The target is a HeH/LEM domain-containing protein from Moraxellaceae, possibly a single domain of it.

Target sequence: MEEIEYPKALYLGDTITHEMVIVQNEDEEAQAREHDAVDFGDLPEGEAIEPVANDELPEAYASAMARIAELETEVRGYQLKDMQADELKAILTERKIEFGSRDSKDTLLNLVIESE

Starting binder sequence: GISRRDLLRILLERMREIAEMVYRILRALARRSPRLAARFRRAFRRIFRRFVRRIIDPRSDRAELLKYFRQFLRQVRRIARRIIRVFRRRRR

Backbone model:
């Protein structure tokens, strides 16, 4: 017996340009597949409009790593913004960073961000 | 702040953006080693599918979404580093 887990992500388009379609049940999946939605790995190869430069792998790698670092900072910011003042103070204490007992949450947040 | 629903949409768009960057790396690798690029493409596909599934799960709360997305970034970083190492080890 196969257990089908929903929600499930399917994709429309190709490897260059695609959109995600989230389906909630078998009826939605069947409809999406009727309209050519596929699993991520089954996306057809897109036509590259831009030629890939010779030996550009190190450049593409460096760009990807830089963007990943930016995204990690963005996500960490969301995580820190979700913390309460007591949690932020605990981090500062563990890092041996001084803070005022009357510092606002925003001040505590900035101190944590700067220490990272 | 932003709602869980808005955060989910943002993270999925970020995942799509990362996929485009990985495919660019793989196209560059494929010019020298099509078989190796195909192998890394399959590995990336498994990672991408796994984390999309975790992130779109309605049982995942806000903290879990952020945790899973950070784990996704870590796994992409690992694949990218493996690709560049293989590329640099190859003589010409």
């Amino acid at each position: 017996m196969e257990e089908i887990e929903y929600p499930k992500a399917l994709y429309l388009g190709d490897t260059i340009t695609h959109e995600m379609v989230i389906v909630q049940n078998e009826d939605e999946e069947a409809q999406a597949r009727e309209h050519d939605a596929v699993d991520f790995g089954d996306l057809p190869e897109g036509e590259a409009i831009e030629p890939v430069a010779n030996d550009e792998l190190p450049e593409a790698y460096a760009s990807a790593m830089a963007r990943i670092a930016e995204l990690e900072t963005e996500v960490r910011g969301y995580q820190l913004k979700d913390m309460q003042a007591d949690e932020l103070k605990a981090i500062l204490t563990e890092r041996k960073i001084e803070f005022g007992s009357r510092d606002s949450k925003d001040t505590l947040l900035n101190l944590v961000i700067e220490s990272e | 702040g932003i709602s869980r629903r808005d955060l989910l949409r943002i993270l999925l768009e970020r995942m799509r953006e990362i996929a485009e960057m990985v495919y660019r790396i793989l196209r560059a690798l494929a010019r020298r080693s099509p078989r190796l690029a195909a192998r890394f493409r399959r590995a990336f596909r498994r990672i991408f599918r796994r984390f999309v599934r975790r992130i779109i799960d309605p049982r995942s709360d806000r903290a879990e979404l952020l945790k899973y997305f950070r784990q996704f970034l870590r796994q992409v970083r690992r694949i990218a580093r493996r690709i560049i190492r293989v590329f640099r080890r190859r003589r010409r």

All structures and binding effects described here are computed, and none has been measured.

## Candidate 1: R45V

The R45V change is predicted to help binding. On the binder's second helix, valine rests against target F40 and G41, just as arginine did. The partners are the same, so the gain may come from placing a compact, nonpolar side chain beside the aromatic ring. This candidate becomes the working design.

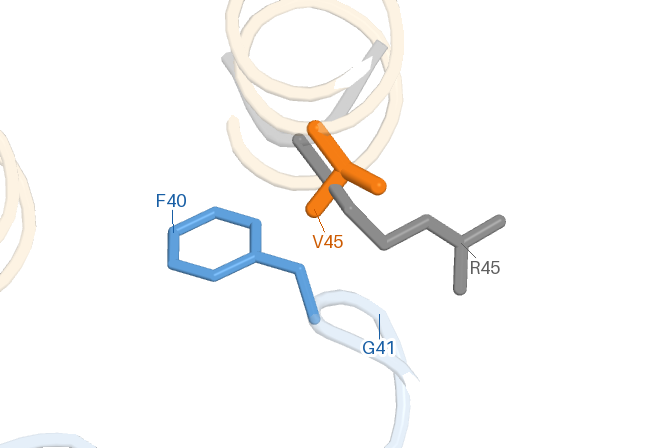
R45V beside target F40 and G41, with the old side chain gray, the new one orange and target residues blue. In every panel, a dashed line is a polar contact in that particular model; only those that persist from model to model count as bonds in the text.

## Candidate 2: I25V and R27Q

When you put I25V and R27Q into the binder's first helix, predicted affinity holds. The shorter valine keeps target A60 but loses Y61. Glutamine settles against target I16, which arginine only grazed, and hydrogen-bonds to the G46 backbone. Loss and gain may cancel, and neither edit is kept.

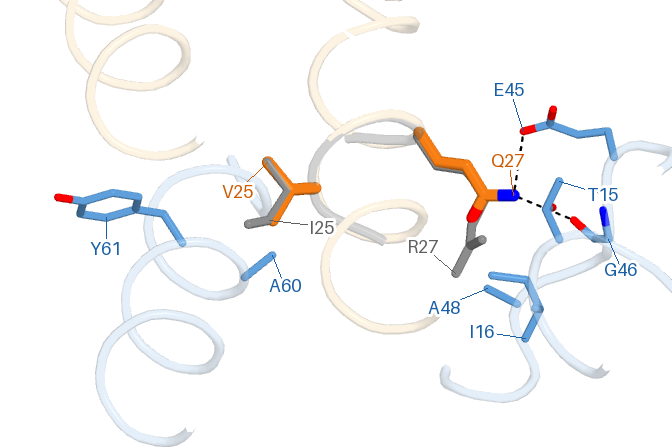
I25V and R27Q with target T15, I16, E45, G46, A60 and Y61.

## Candidate 3: R77V

If we introduce R77V in the third helix, we expect steady binding. Valine gives up the salt bridge to target E72, keeps M65 and adds I68. Binder R70 now pairs with E72, perhaps compensating. The working design is unchanged.

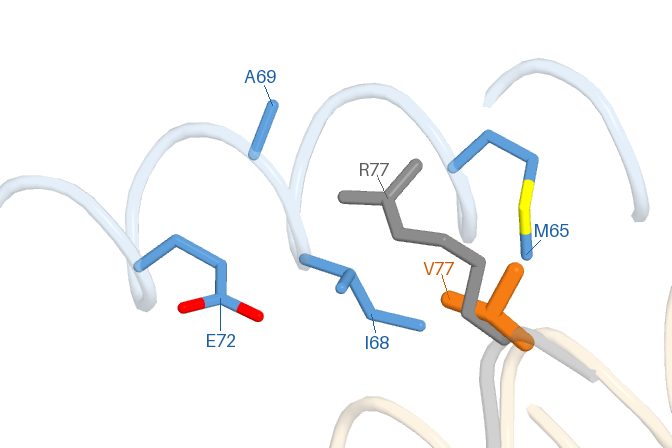
R77V near target M65, I68 and E72.

## Candidate 4: I84F

I84F is predicted to be a wash. Late in the third helix, the ring covers the same target residues as isoleucine: L57, P58 and Y61. The extra bulk finds no new partner, and isoleucine stays.

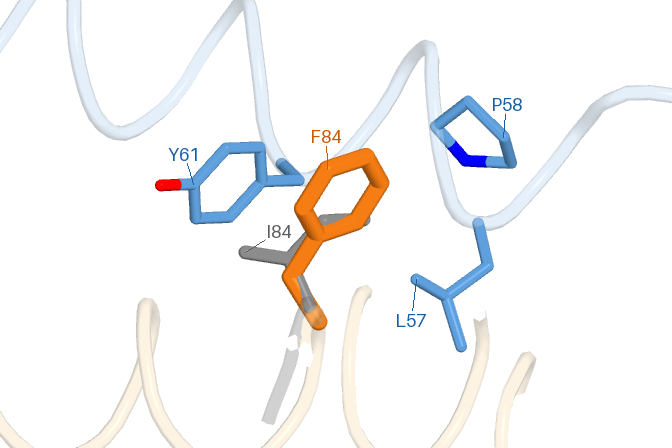
I84F against target L57, P58 and Y61.

## Candidate 5: R41H and R59Q

Together, R41H and R59Q are predicted to hurt binding. On the second helix, arginine made a salt bridge with target E45 and hydrogen bonds to the G41 and L43 backbone. Histidine, shorter and mostly uncharged, meets target T15, I16 and I49 instead. Binder loop position 59 has no lasting contact either way, so losing the arginine's network is the likelier cause. Both edits are dropped.

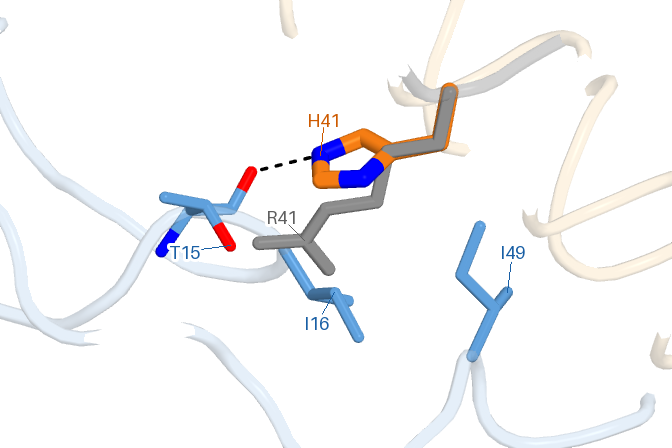
R41H with target T15, I16 and I49, the old binder superimposed on the new pose.

## Candidate 6: V45E

With V45E in the binder, modelled affinity falls. Glutamate still touches target F40 but loses G41. A carboxylate is probably a poor neighbor for the ring, especially on so acidic a target. Valine stays.

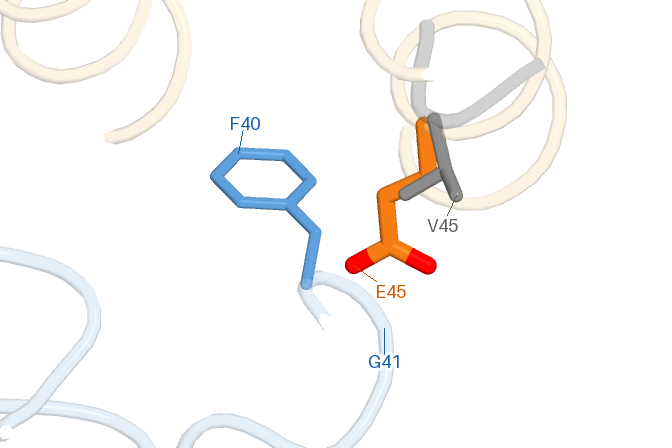
V45E beside target F40 and G41.

## Candidate 7: R70E

If we introduce R70E, the prediction is steady binding. On the third helix, glutamate preserves the contact with target V75 and the hydrogen bond to Q79, and ends the proximity of like charges with target R76. The site seems indifferent to the sign of the charge. The edit is not retained.

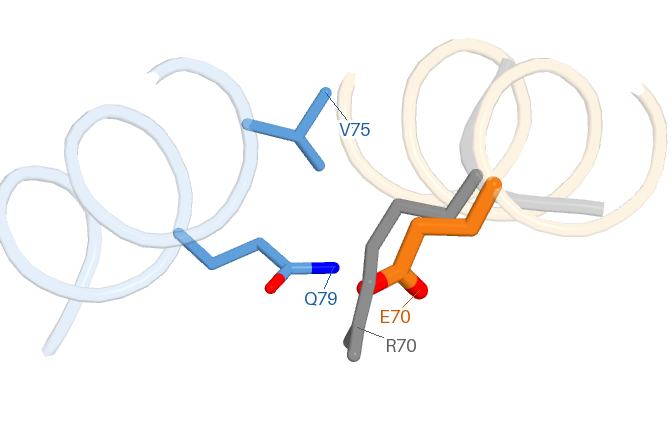
R70E with target V75 and Q79.

## Candidate 8: L11I, L29R and F48A

Combining L11I, L29R and F48A is a predicted setback. Binder position 11 loses a marginal touch on target V75, and arginine at 29 only brushes target L57, where leucine sat firmly. Alanine at 48 keeps target F40 but cannot reach Y11. Thinner nonpolar packing plausibly explains the result, though no single edit can be blamed. All are discarded.

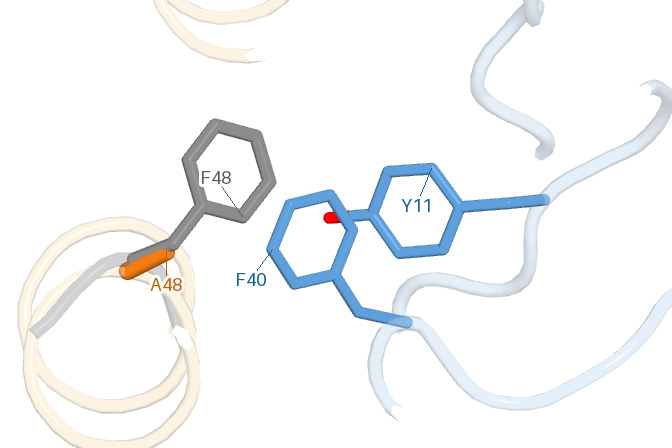
F48A with target Y11 and F40.

## Candidate 9: L12K, I56V and F87I

The L12K, I56V and F87I changes are expected to hurt binding. Lysine keeps target M20 and adds I22, bringing a charge to nonpolar strand residues. Valine keeps target P7 while exchanging K8 for I22, and isoleucine keeps target L57 but loses P58. Any of these could contribute, and the working design stands.

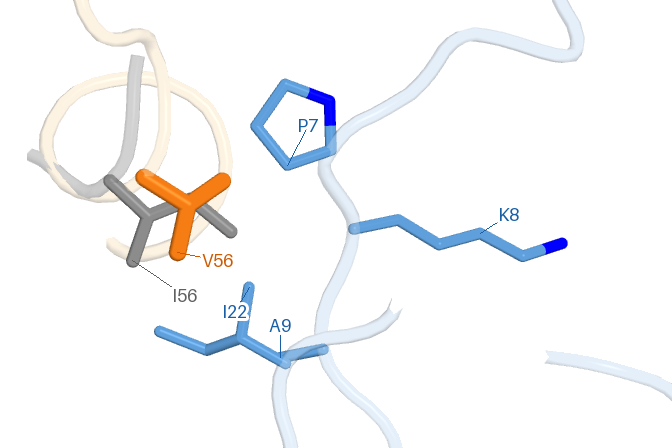
I56V among target P7, K8, A9 and I22.

## Candidate 10: R77K

When you put R77K into the binder, computed affinity holds. Lysine retains both the packing on target M65 and the salt bridge to E72, and adds I68. With valine also tolerated, this position appears permissive. Arginine remains.

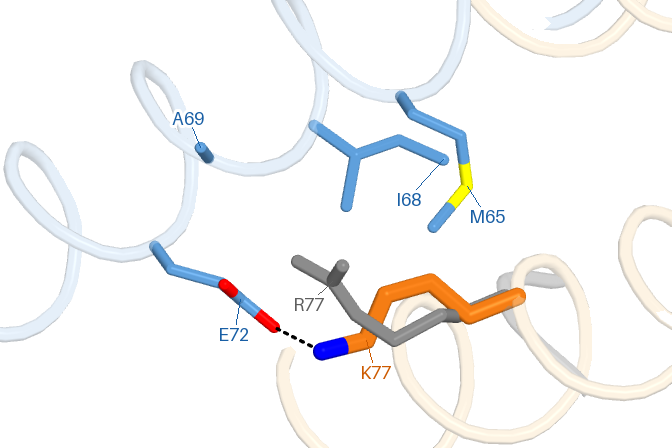
R77K near target M65, I68 and E72.

## Candidate 11: R27Q, F48H and R81Q

If we introduce R27Q, F48H and R81Q, we expect tighter binding. Glutamine at 27 again lies against target I16 and bonds to the G46 backbone. Histidine preserves a ring against target Y11 and F40, and glutamine at 81 keeps target Y61. The new contacts at 27 are the clearest difference, but they brought no net gain alongside I25V, so the credit belongs to the group. All three enter the working design.

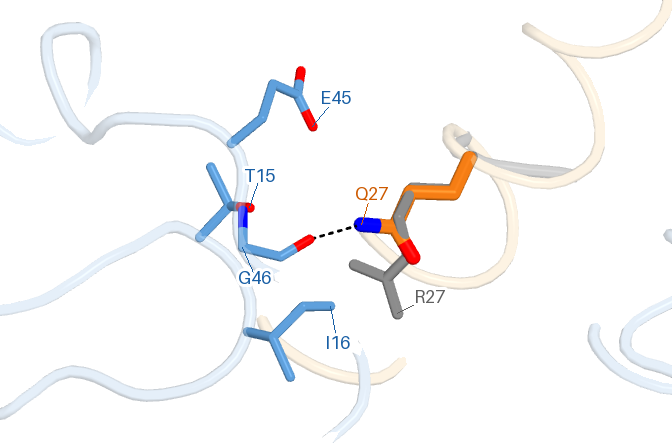
R27Q with target T15, I16, E45 and G46.

## Candidate 12: A63R

A63R is likely a wash in the prediction. Alanine, early in the third helix, has no regular partner, whereas arginine reaches target E87 to form a salt bridge. An ion pair at the rim may earn little because water competes for both charges. The edit is left out.

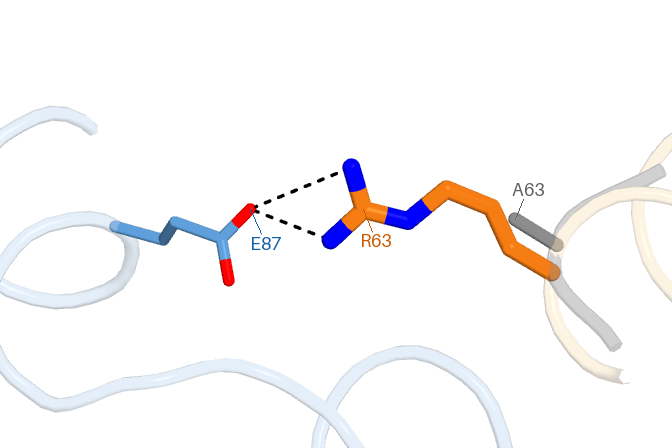
A63R and target E87.

## Candidate 13: A80K and F87L

The A80K and F87L pair is modelled as neutral for binding. Lysine leaves target Y61 for A64, M65 and I68, while leucine leaves target L57 and P58 for Y61. Binder L29 also loses target L57. Packing seems redistributed with no net benefit, and neither edit is adopted.

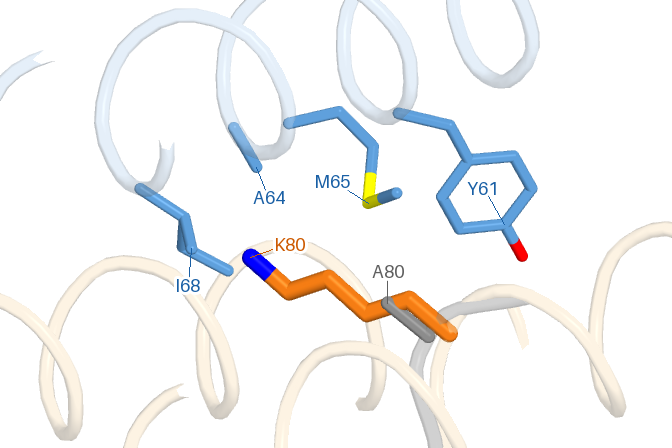
A80K among target Y61, A64, M65 and I68.

## Candidate 14: E20Q, R62F and F87Y

With E20Q, R62F and F87Y in the binder, predicted affinity holds. Glutamine trades packing on target I16 for a hydrogen bond to its backbone. Phenylalanine lies against target D82 in place of a salt bridge, and tyrosine covers target L57 and P58 like the ring it replaces. Each old partner is still engaged, which may explain the even result. None is carried forward.

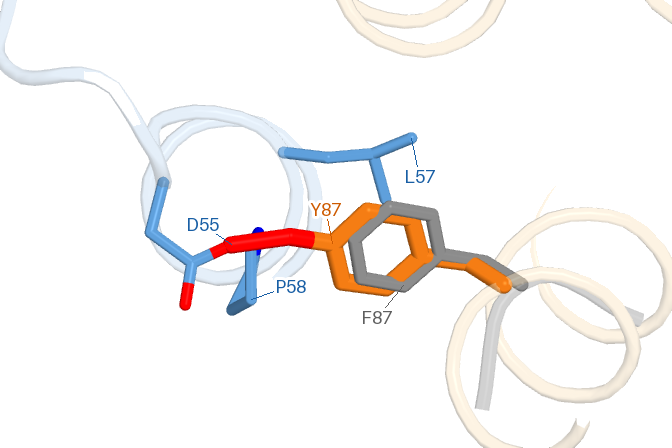
F87Y beside target D55, L57 and P58.

## Candidate 15: E20A, Y23K and V45T

If we introduce E20A, Y23K and V45T, the expectation is looser binding. Alanine keeps target I16. Lysine keeps target T15 and gains I16 and a salt bridge to E45, but leaves F40. Threonine, a polar counterpart of valine, loses target G41, as glutamate did. Poorer nonpolar cover around F40 may outweigh the new ion pair, and the edits are dropped.

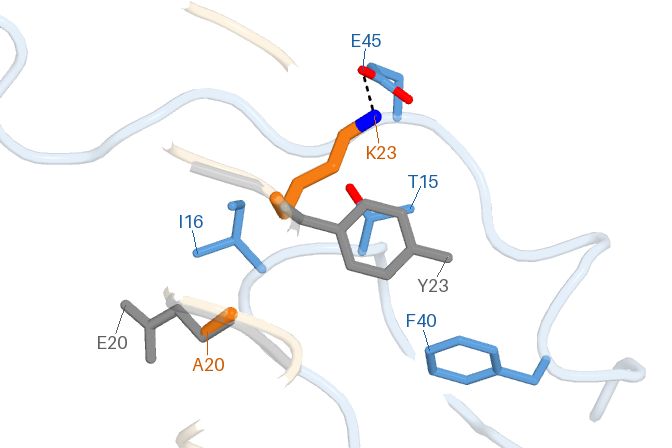
Y23K and E20A with target T15, I16, F40 and E45.

## Candidate 16: R70Q and A80L

R70Q with A80L is a predicted improvement. Glutamine maintains arginine's contacts with target V75 and Q79. Leucine extends beyond alanine's contact with target Y61 to reach M65, plausibly filling space along the target helix. Binder R24 also gains target V52 and a hydrogen bond to the E50 backbone. Neither edit is tested alone, and both join the working design.

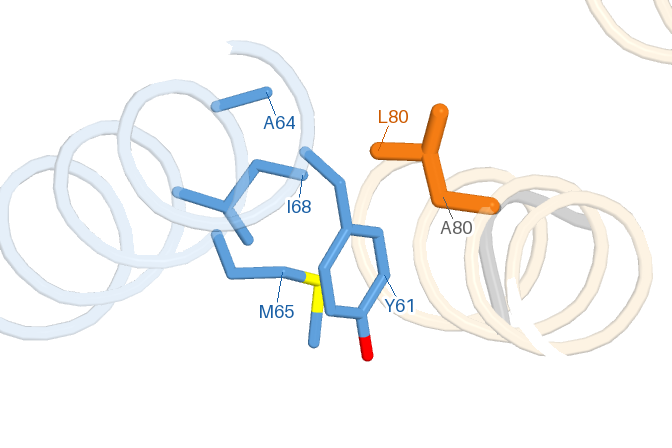
A80L among target Y61, A64, M65 and I68.

## Candidate 17: Y23N, Q27R and L80I

The Y23N, Q27R and L80I changes are computed to hurt binding. Asparagine hydrogen-bonds to the backbone of target T15 but loses F40. Arginine abandons target I16 and G46 for A48, while isoleucine keeps target Y61 and M65. Binder R24 and A28 both lose target V52. The damage probably lies along the first helix, and all three edits are set aside.

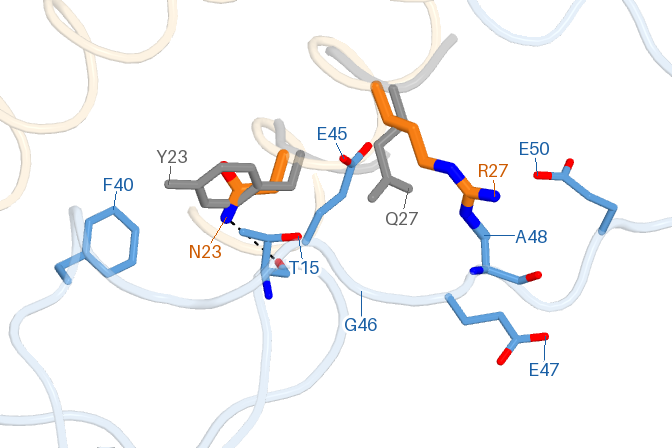
Q27R and Y23N with target T15, F40, E45, G46 and A48.

## Candidate 18: F69P

When you put F69P into the binder, modelled affinity holds. Phenylalanine lay against target L71 and V75, whereas proline only skims V75 and would ordinarily strain a helix. The contacts do not explain this tolerance. Phenylalanine stays.

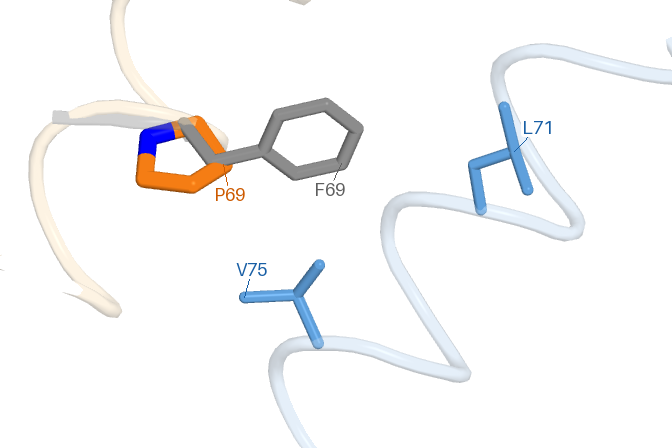
F69P near target L71 and V75.

## The final design

The best design overall is candidate 16, carrying R27Q, R45V, F48H, R70Q, A80L and R81Q. It is predicted to bind far better than the starting binder, and its interface is modelled with confidence.

Final sequence: GISRRDLLRILLERMREIAEMVYRILQALARRSPRLAARFRRAFVRIHRRFVRRIIDPRSDRAELLKYFQQFLRQVRRILQRIIRVFRRRRR

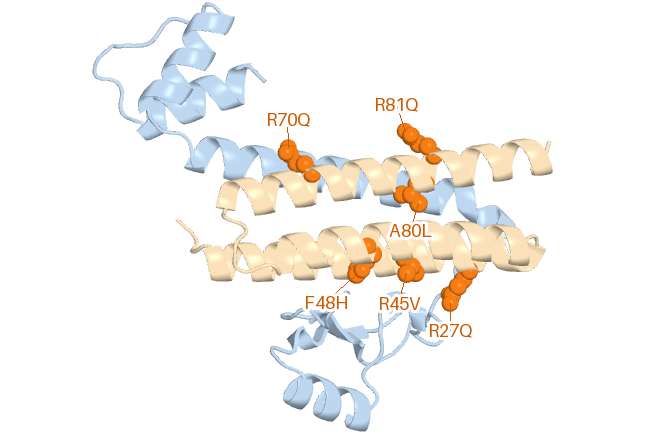
The final complex, with the target pale blue, the binder pale orange and the side chains that differ from the start as orange spheres.

## What the target wants

The predictions favor nonpolar cover on two target surfaces. Around target F40 and Y11, they prefer compact valine at binder position 45 and, on evidence from combined edits, rings at 23 and 48. Along the target's long helix, from L57 to Y78, the favored design places hydrophobic side chains at binder positions 25, 29, 66, 73, 80, 84 and 87. Binder L12, V52 and I56 cover the target's strands.

The favored polar contacts often reach the target's backbone: binder R41 to G41 and L43, along with its salt bridge to E45, and binder Q27 to G46. Binder positions 63, 70 and 77 accept changes of charge with little predicted effect.

The predictions argue against glutamate at binder position 45. Less directly, they disfavor threonine there, histidine at 41, arginine at 29 and the removal of the rings at 23 and 48. They show no reward for an extra salt bridge at the rim, or for bulk that reaches no new partner.